Scientist: The target is EIIAB-Man, possibly just one domain of it: MKINLVRIDDRLIHGQVATVWSKEANAQRIIICSDEVAKDQIRKTLLLQVGPPGVKVSVVDVAKAVRVYNNPKYEKDTVFFLYTCPQDVLRMAEAGVPIKSVNIGGMAFKTGKTQITKAVSVDESDIAAFKKLHEMGIELEIRPVATDKKVDLMSKIEGIEG

The starting design is an 86-residue minibinder: GKEASKKSLLEYLDSRSDEDYRELGDIYGLENLVKAFAKVLKEEEKNLSEEERKKFFERLRKIAEKYKKEGLYPENVEELLKEVEQ

Folding the sequences together gives this model.
Amino acid sequence: MKINLVRIDDRLIHGQVATVWSKEANAQRIIICSDEVAKDQIRKTLLLQVGPPGVKVSVVDVAKAVRVYNNPKYEKDTVFFLYTCPQDVLRMAEAGVPIKSVNIGGMAFKTGKTQITKAVSVDESDIAAFKKLHEMGIELEIRPVATDKKVDLMSKIEGIEG
Amino acid sequence: GKEASKKSLLEYLDSRSDEDYRELGDIYGLENLVKAFAKVLKEEEKNLSEEERKKFFERLRKIAEKYKKEGLYPENVEELLKEVEQ
């Protein structure tokens, strides 16, 4: 598979994803890669219904996403990988999938998280996963909107202590 | 599939609150949420008892009723809910 975009967005397929980011990716497929969402039959079914026209949508766990990436049947396919959290991206990268850059589009505030931009909040587990991705040489850039300038995620978490 | 797979569906549905599904309705639209419930009910028809399907639908009605009380209830949703009940 050719990876056209890797994005973290905890709302997955919502207005901007359906219109702007899917077009920006210019991919044949959106693969939503999440162990939690893959188990949620209602959310999975809903995401398959709200996908943009002309793009195949799949919802899979991380282990299956790795197998699909390595399957010769899909070697020529272009893909937009969509995640809810950096921990699942890290598992994908550690399994040998050649992720070069991750766009962080949205990670909603929840109790126990620290807000680092308007769109992105992180906890200690998120920070640990981002640091490991950075150590692997993977670009981590914040852009909620495709026309925004890239903001280096690592610059936003450097001063944060657990 | 395996019996553990069937239990996993029912256990997962029970682990989700009405507020969790309300959030999905807010993000993606109540009509799309109702269609998703309808499709899952059809796909799992053989694996769910009549009582279990009734409980599943009652949760959907409860969520939709909250939208109705708030004035956020699209006219076409009632027809969709009636179709799911049949």

How does it sit?

Colleague: Its helices surround a target helix carrying Ile42, Thr45 and Leu46. Binder Tyr28 reaches the target loop around Arg11, and binder Arg16 forms a salt bridge with target Asp40, close to the like charge of target Arg43. Every structure and binding effect here, however believable, is computed rather than measured.

Scientist: Round one changes the binder's tyrosine 21 to phenylalanine and glutamate 44 to asparagine. Tyr21 rests on target Ile42, and Glu44 grazes target Gln41.

Colleague: Computed binding goes up, making this the running best. Both positions keep their contacts, while binder Tyr12 gains hydrogen bonds to target Asp40 and the Ile42 backbone. Phenylalanine may suit greasy Ile42 better, but neither change is isolated.

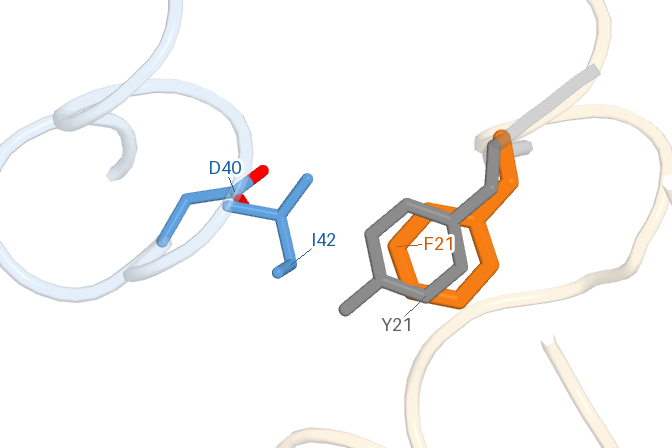
Tyrosine 21 to phenylalanine near target Asp40 and Ile42, with the old side chain gray, the new one orange and target residues blue. These views use one predicted model apiece and draw its polar contacts as dashes; the text follows the consensus of the predictions, so the two can differ.

Scientist: What about tyrosine 12 to alanine with arginine 16 to lysine? Tyr12 lies along target Asp40, Gln41 and Ile42, and Arg16 pairs with Asp40.

Colleague: That design is predicted to bind worse. Lys16 keeps the salt bridge, but Ala12 touches only Asp40. Losing the ring and its hydrogen bonds is the likely cost.

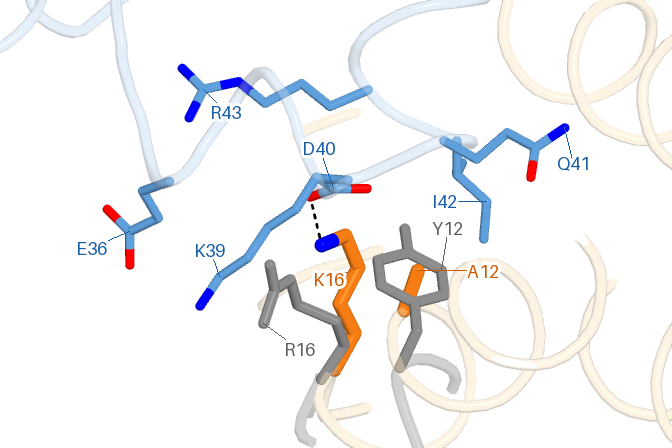
Tyrosine 12 to alanine and arginine 16 to lysine, near target Asp40, Gln41 and Ile42.

Scientist: And arginine 16 to lysine alone, at that same salt bridge?

Colleague: It is predicted to boost binding and joins the running best, which pins the previous loss on Ala12. The bridge to target Asp40 persists, and binder Tyr28 gains contact with target His14. The contacts don't clearly explain lysine's advantage.

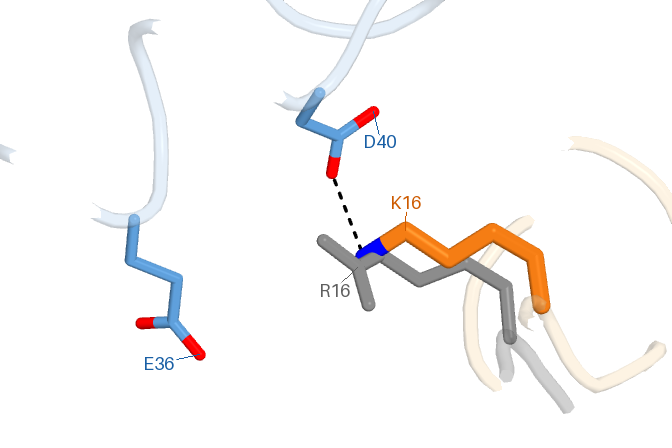
Arginine 16 to lysine, near target Glu36 and Asp40.

Scientist: Next come lysine 16 to tyrosine and lysine 39 to asparagine. These binder lysines meet target Asp40 and Thr45, respectively.

Colleague: Computed binding goes down sharply. Tyr16 hydrogen-bonds to target Asp40 and Asn39 to target Gln49, but the binder shifts, and its Tyr28 loses target Ile13 and His14. Neutral hydrogen bonds may be poor compensation for a charge pair.

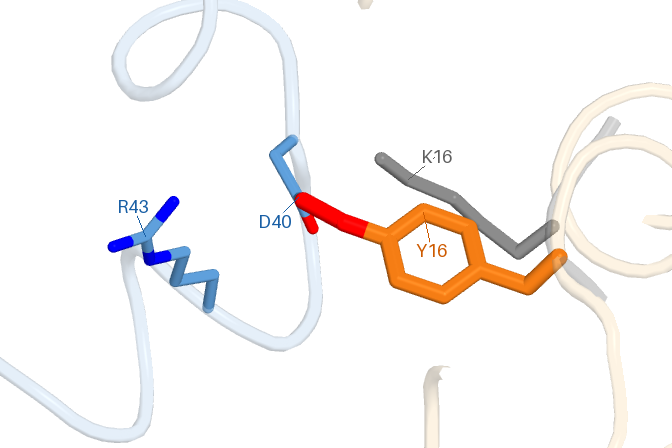
Lysine 16 to tyrosine, near target Asp40 and Arg43.

Scientist: How about lysine 6 to arginine and glutamate 50 to proline? Neither has a steady target contact.

Colleague: Computed binding stays about level, so the running best stands. The new residues also stay clear of the target, which probably explains it.

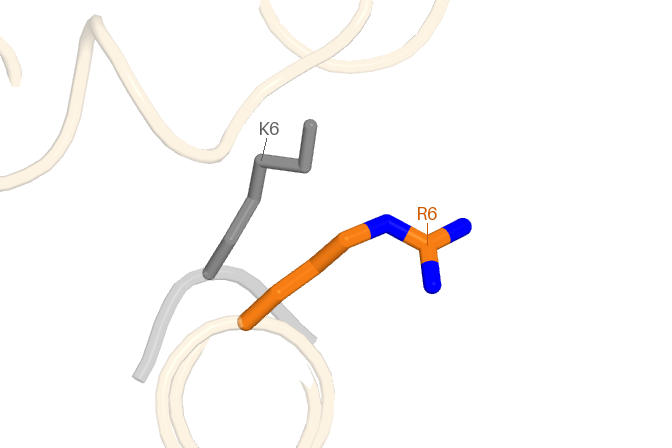
Lysine 6 to arginine, with no target residue near enough to draw.

Scientist: Now take tyrosine 28 to tryptophan and alanine 36 to leucine. Tyr28 hydrogen-bonds to the target's Arg11 backbone and nestles among Ile13, His14, Leu46, Leu47 and Val50. Ala36 sits against target Thr45 and Leu46.

Colleague: The pair is predicted to diminish binding greatly, and no reliable placement emerges. Both side chains grow in close quarters, so crowding by either is plausible.

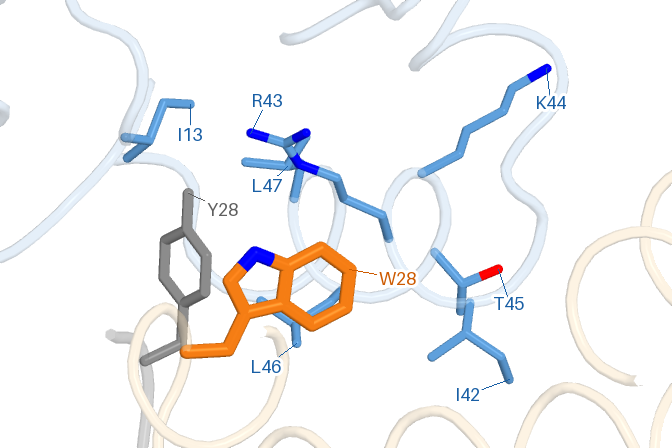
Tyrosine 28 to tryptophan, overlaid on the earlier pose near target Ile13, Leu46 and Leu47.

Scientist: Another round makes serine 8 to glutamate, lysine 16 to glutamine, asparagine 32 to leucine and valine 40 to tyrosine. On the target, Ser8 brushes Gln41, Lys16 pairs with Asp40, Asn32 skims Leu46, Gln49 and Val50, and Val40 contacts Ile42 and Thr45.

Colleague: It is predicted to bind far worse, with its position left uncertain. Removing the charge at 16 and adding bulk at 40 are both suspects.

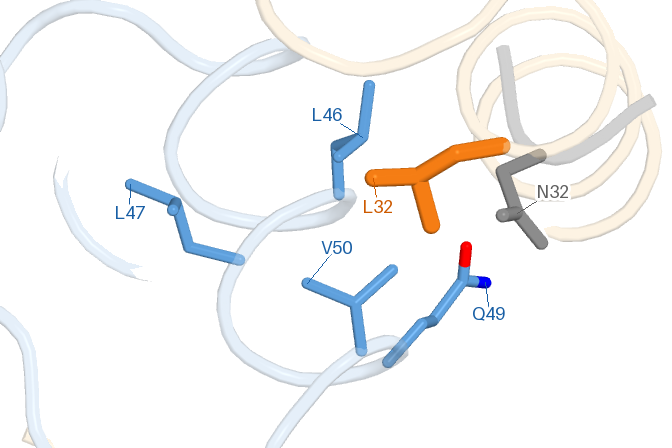
Asparagine 32 to leucine, overlaid on the earlier pose near target Leu46, Gln49 and Val50.

Scientist: Consider leucine 9 to glycine, isoleucine 27 to histidine, tyrosine 28 to leucine and leucine 33 to glutamine. Leu9 grazes target Gln41, Ile27 leans on target Arg11, Tyr28 fills its niche, and Leu33 just reaches target Ile42 and Leu46.

Colleague: Computed binding goes down steeply, and the model cannot settle on a pose. Leucine lacks Tyr28's ring and hydroxyl, while glycine and glutamine could weaken the binder's helices and core. The causes can't be separated.

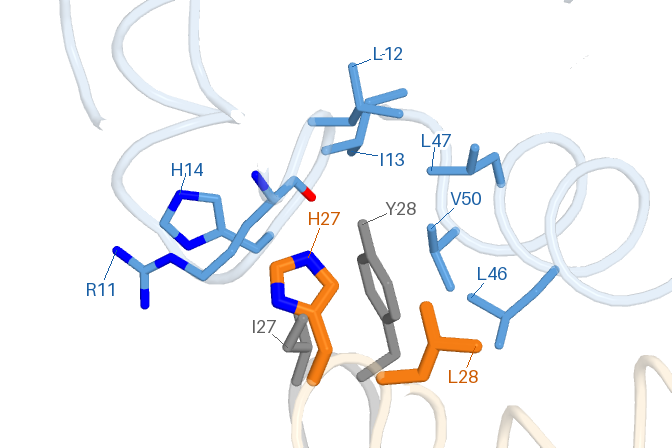
Tyrosine 28 to leucine and isoleucine 27 to histidine, overlaid on the earlier pose near target Arg11, Ile13 and Leu46.

Scientist: What of tyrosine 12 to phenylalanine, leucine 24 to lysine, tyrosine 28 to lysine and lysine 66 to glutamate? The tyrosines hold their hydrogen bonds, Leu24 lies against target Arg43 and Leu46, and Lys66 has no lasting partner on the target.

Colleague: This variant is predicted to bind much worse and has no trustworthy pose. Positive charges facing a greasy patch, one beside target Arg43, are a likely problem.

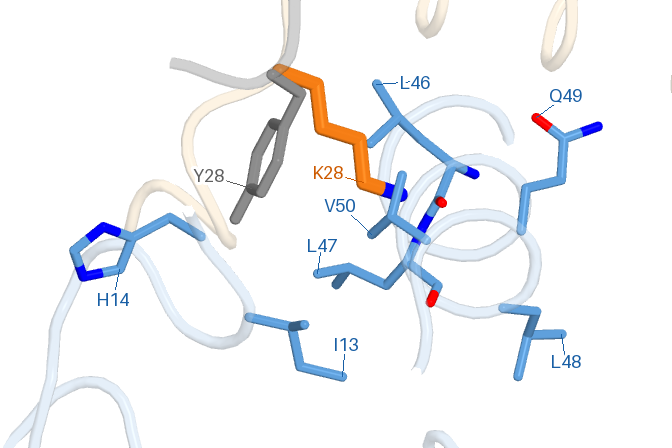
Tyrosine 28 to lysine, overlaid on the earlier pose near target Leu46, Leu47 and Val50.

Scientist: Suppose it's leucine 24 to glutamate with tyrosine 28 to tryptophan. Both old residues touch target Leu46, and Leu24 also meets Arg43.

Colleague: Computed binding goes down a long way, again without a dependable pose. Glutamate could in principle pair with target Arg43, but it puts charge against Leu46. Tryptophan may also simply not fit.

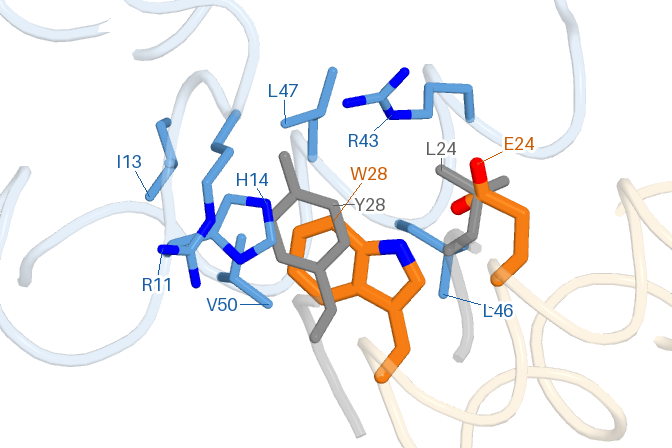
Tyrosine 28 to tryptophan and leucine 24 to glutamate, near target Arg11, Arg43 and Leu46.

Scientist: Then there's leucine 9 to lysine and isoleucine 27 to glutamine, where the old residues skim target Gln41 and lean on target Arg11, respectively.

Colleague: Together they are predicted to diminish binding severely. Lys9 still grazes Gln41, and Gln27 gains hydrogen bonds to the target backbone at Arg11 and Ile13. However, binder Tyr12 loses Gln41 and Tyr28 loses His14. The contacts hardly explain so large a drop, though burying polar groups can cost more than their bonds repay.

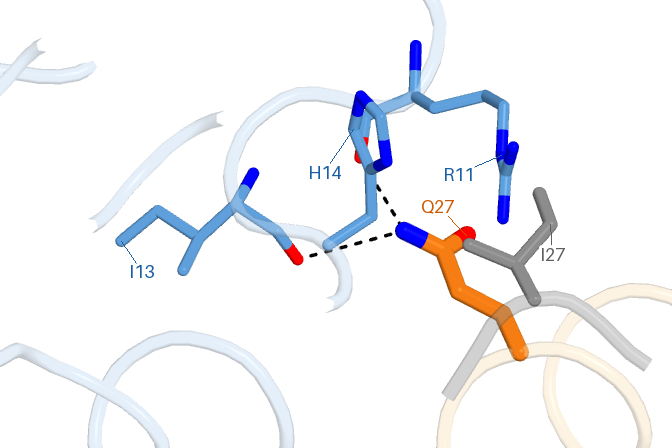
Isoleucine 27 to glutamine, near target Arg11, Ile13 and His14.

Scientist: And tyrosine 12 to phenylalanine with valine 84 to leucine? Tyr12 hydrogen-bonds to target Asp40 and the Ile42 backbone, while Val84 is off the interface.

Colleague: The result is predicted to bind worse. Phe12 still touches both target residues but loses the hydrogen bonds and its contact with Gln41. Leu84 stays away, so the missing hydroxyl is the likelier cause.

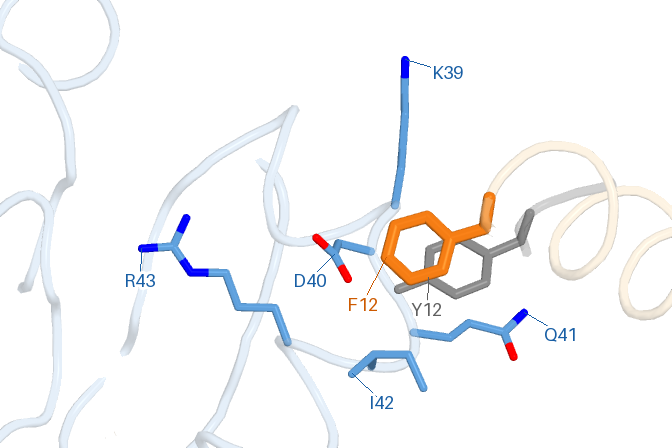
Tyrosine 12 to phenylalanine, near target Asp40, Gln41 and Ile42.

Scientist: Take lysine 2 to isoleucine, lysine 16 to tyrosine, phenylalanine 21 to tyrosine and isoleucine 27 to valine. Lys2 has no steady contact, and the others meet target Asp40, Ile42 and Arg11, in that order.

Colleague: Computed binding goes down heavily. Val27 keeps its contact, but Tyr16 trades the salt bridge for a hydrogen bond, and both Tyr21 and Tyr12 lose target Ile42. The lost charge pair and looser cover on Ile42 may both contribute.

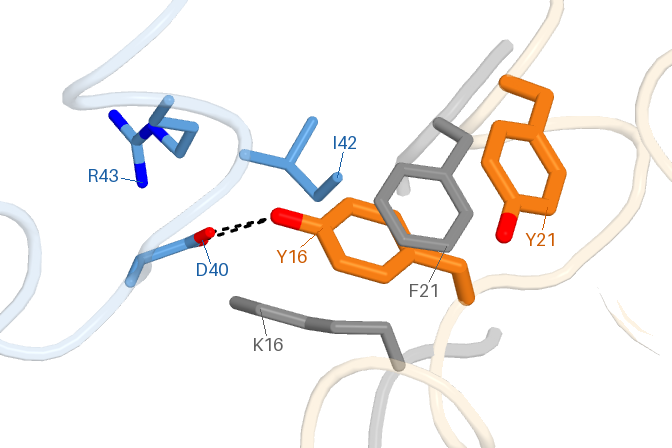
Lysine 16 to tyrosine and phenylalanine 21 to tyrosine, near target Asp40, Ile42 and Arg43.

Scientist: What happens with lysine 2 to serine, lysine 7 to glutamate, leucine 10 to methionine and phenylalanine 57 to valine? None steadily touches the target.

Colleague: The design is predicted to bind better, and all four changes enter the running best. Only Glu7 reaches the target, brushing Gln41, so contacts don't explain the gain. An effect on the binder's fold or charge is possible.

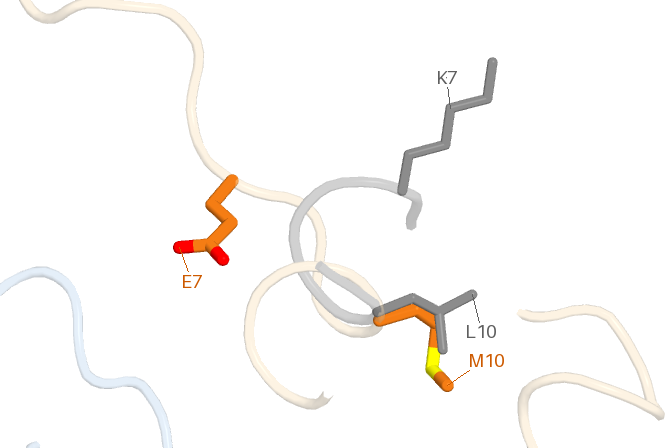
Lysine 7 to glutamate and leucine 10 to methionine, with the old binder overlaid on the new pose and no target residue near enough to draw.

Scientist: How about serine 8 to glutamine and tyrosine 28 to phenylalanine? Ser8 grazes target Gln41, and Tyr28 links the target's Arg11 loop to its helix.

Colleague: Computed binding goes down. Gln8 makes no steady contact. Phe28 keeps target Leu46, Leu47 and Val50 but loses Ile13 and the hydrogen bond to Arg11, suggesting that the hydroxyl secures the loop side.

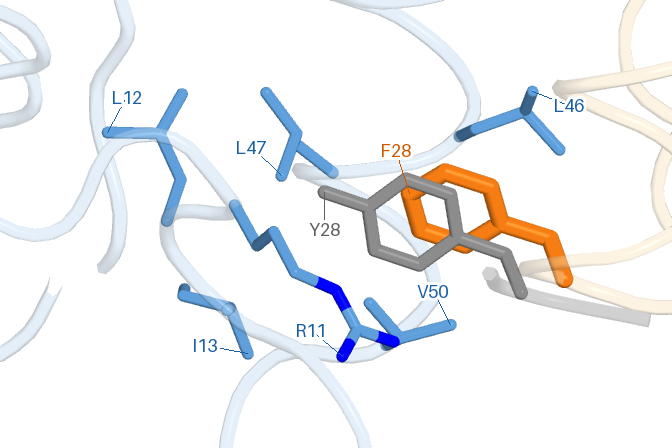
Tyrosine 28 to phenylalanine, near target Arg11, Ile13, Leu46 and Val50.

Scientist: And phenylalanine 21 to aspartate by itself? The ring rests on target Ile42.

Colleague: That single change is predicted to diminish binding drastically. Asp21 has no steady target contact, and binder Tyr12 loses both hydrogen bonds. The ring probably covers Ile42 and helps position Tyr12, which a small charged side chain cannot do.

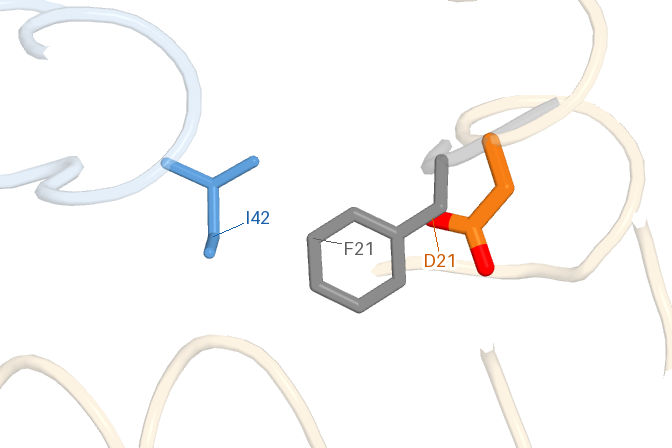
Phenylalanine 21 to aspartate, near target Ile42.

Scientist: What about tyrosine 12 to alanine with alanine 36 to arginine? Tyr12 spans target Asp40 through Ile42, and Ala36 tucks against target Thr45 and Leu46.

Colleague: It is predicted to bind far worse, with no convincing placement. Ala12 cost less earlier, in a somewhat different design, so a long, charged side chain at 36 probably adds to the damage.

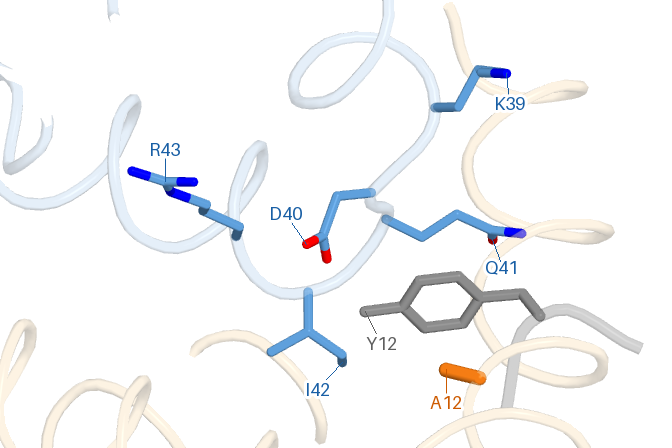
Tyrosine 12 to alanine, overlaid on the earlier pose near target Asp40, Gln41 and Ile42.

Scientist: Which design comes out best overall?

Colleague: The one from round fourteen, carrying Ser2, Glu7, Met10, Lys16, Phe21, Asn44 and Val57. It is predicted to bind far better than the start, with a confidently modelled interface: GSEASKESLMEYLDSKSDEDFRELGDIYGLENLVKAFAKVLKENEKNLSEEERKKFVERLRKIAEKYKKEGLYPENVEELLKEVEQ

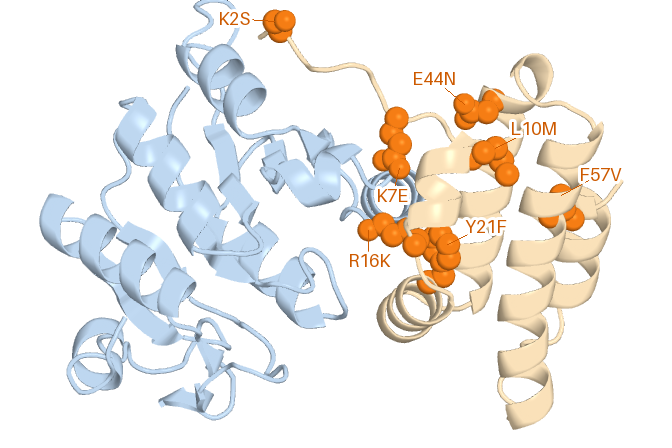
The final complex, with the target pale blue, the binder pale orange and side chains differing from the start as orange spheres.

Scientist: So what does this target want from a binder?

Colleague: The predictions favor a hydrophobic grip on its helix, with polar anchors on either side. Binder positions 12 and 28 do best as tyrosines, combining ring contacts with hydrogen bonds: Tyr12 to target Asp40 and the Ile42 backbone, Tyr28 to the Arg11 backbone. Position 16 wants a positive charge facing Asp40, preferably lysine, and position 21 wants phenylalanine against Ile42.

The supporting binder residues are Leu24, Ile27, a small Ala36, Phe37, Lys39 and Val40, though none is tested alone. The predictions argue against charge facing target Ile42 or Leu46, extra bulk at binder positions 28, 36 and 40, and giving up a salt bridge or nonpolar contact just to add hydrogen bonds.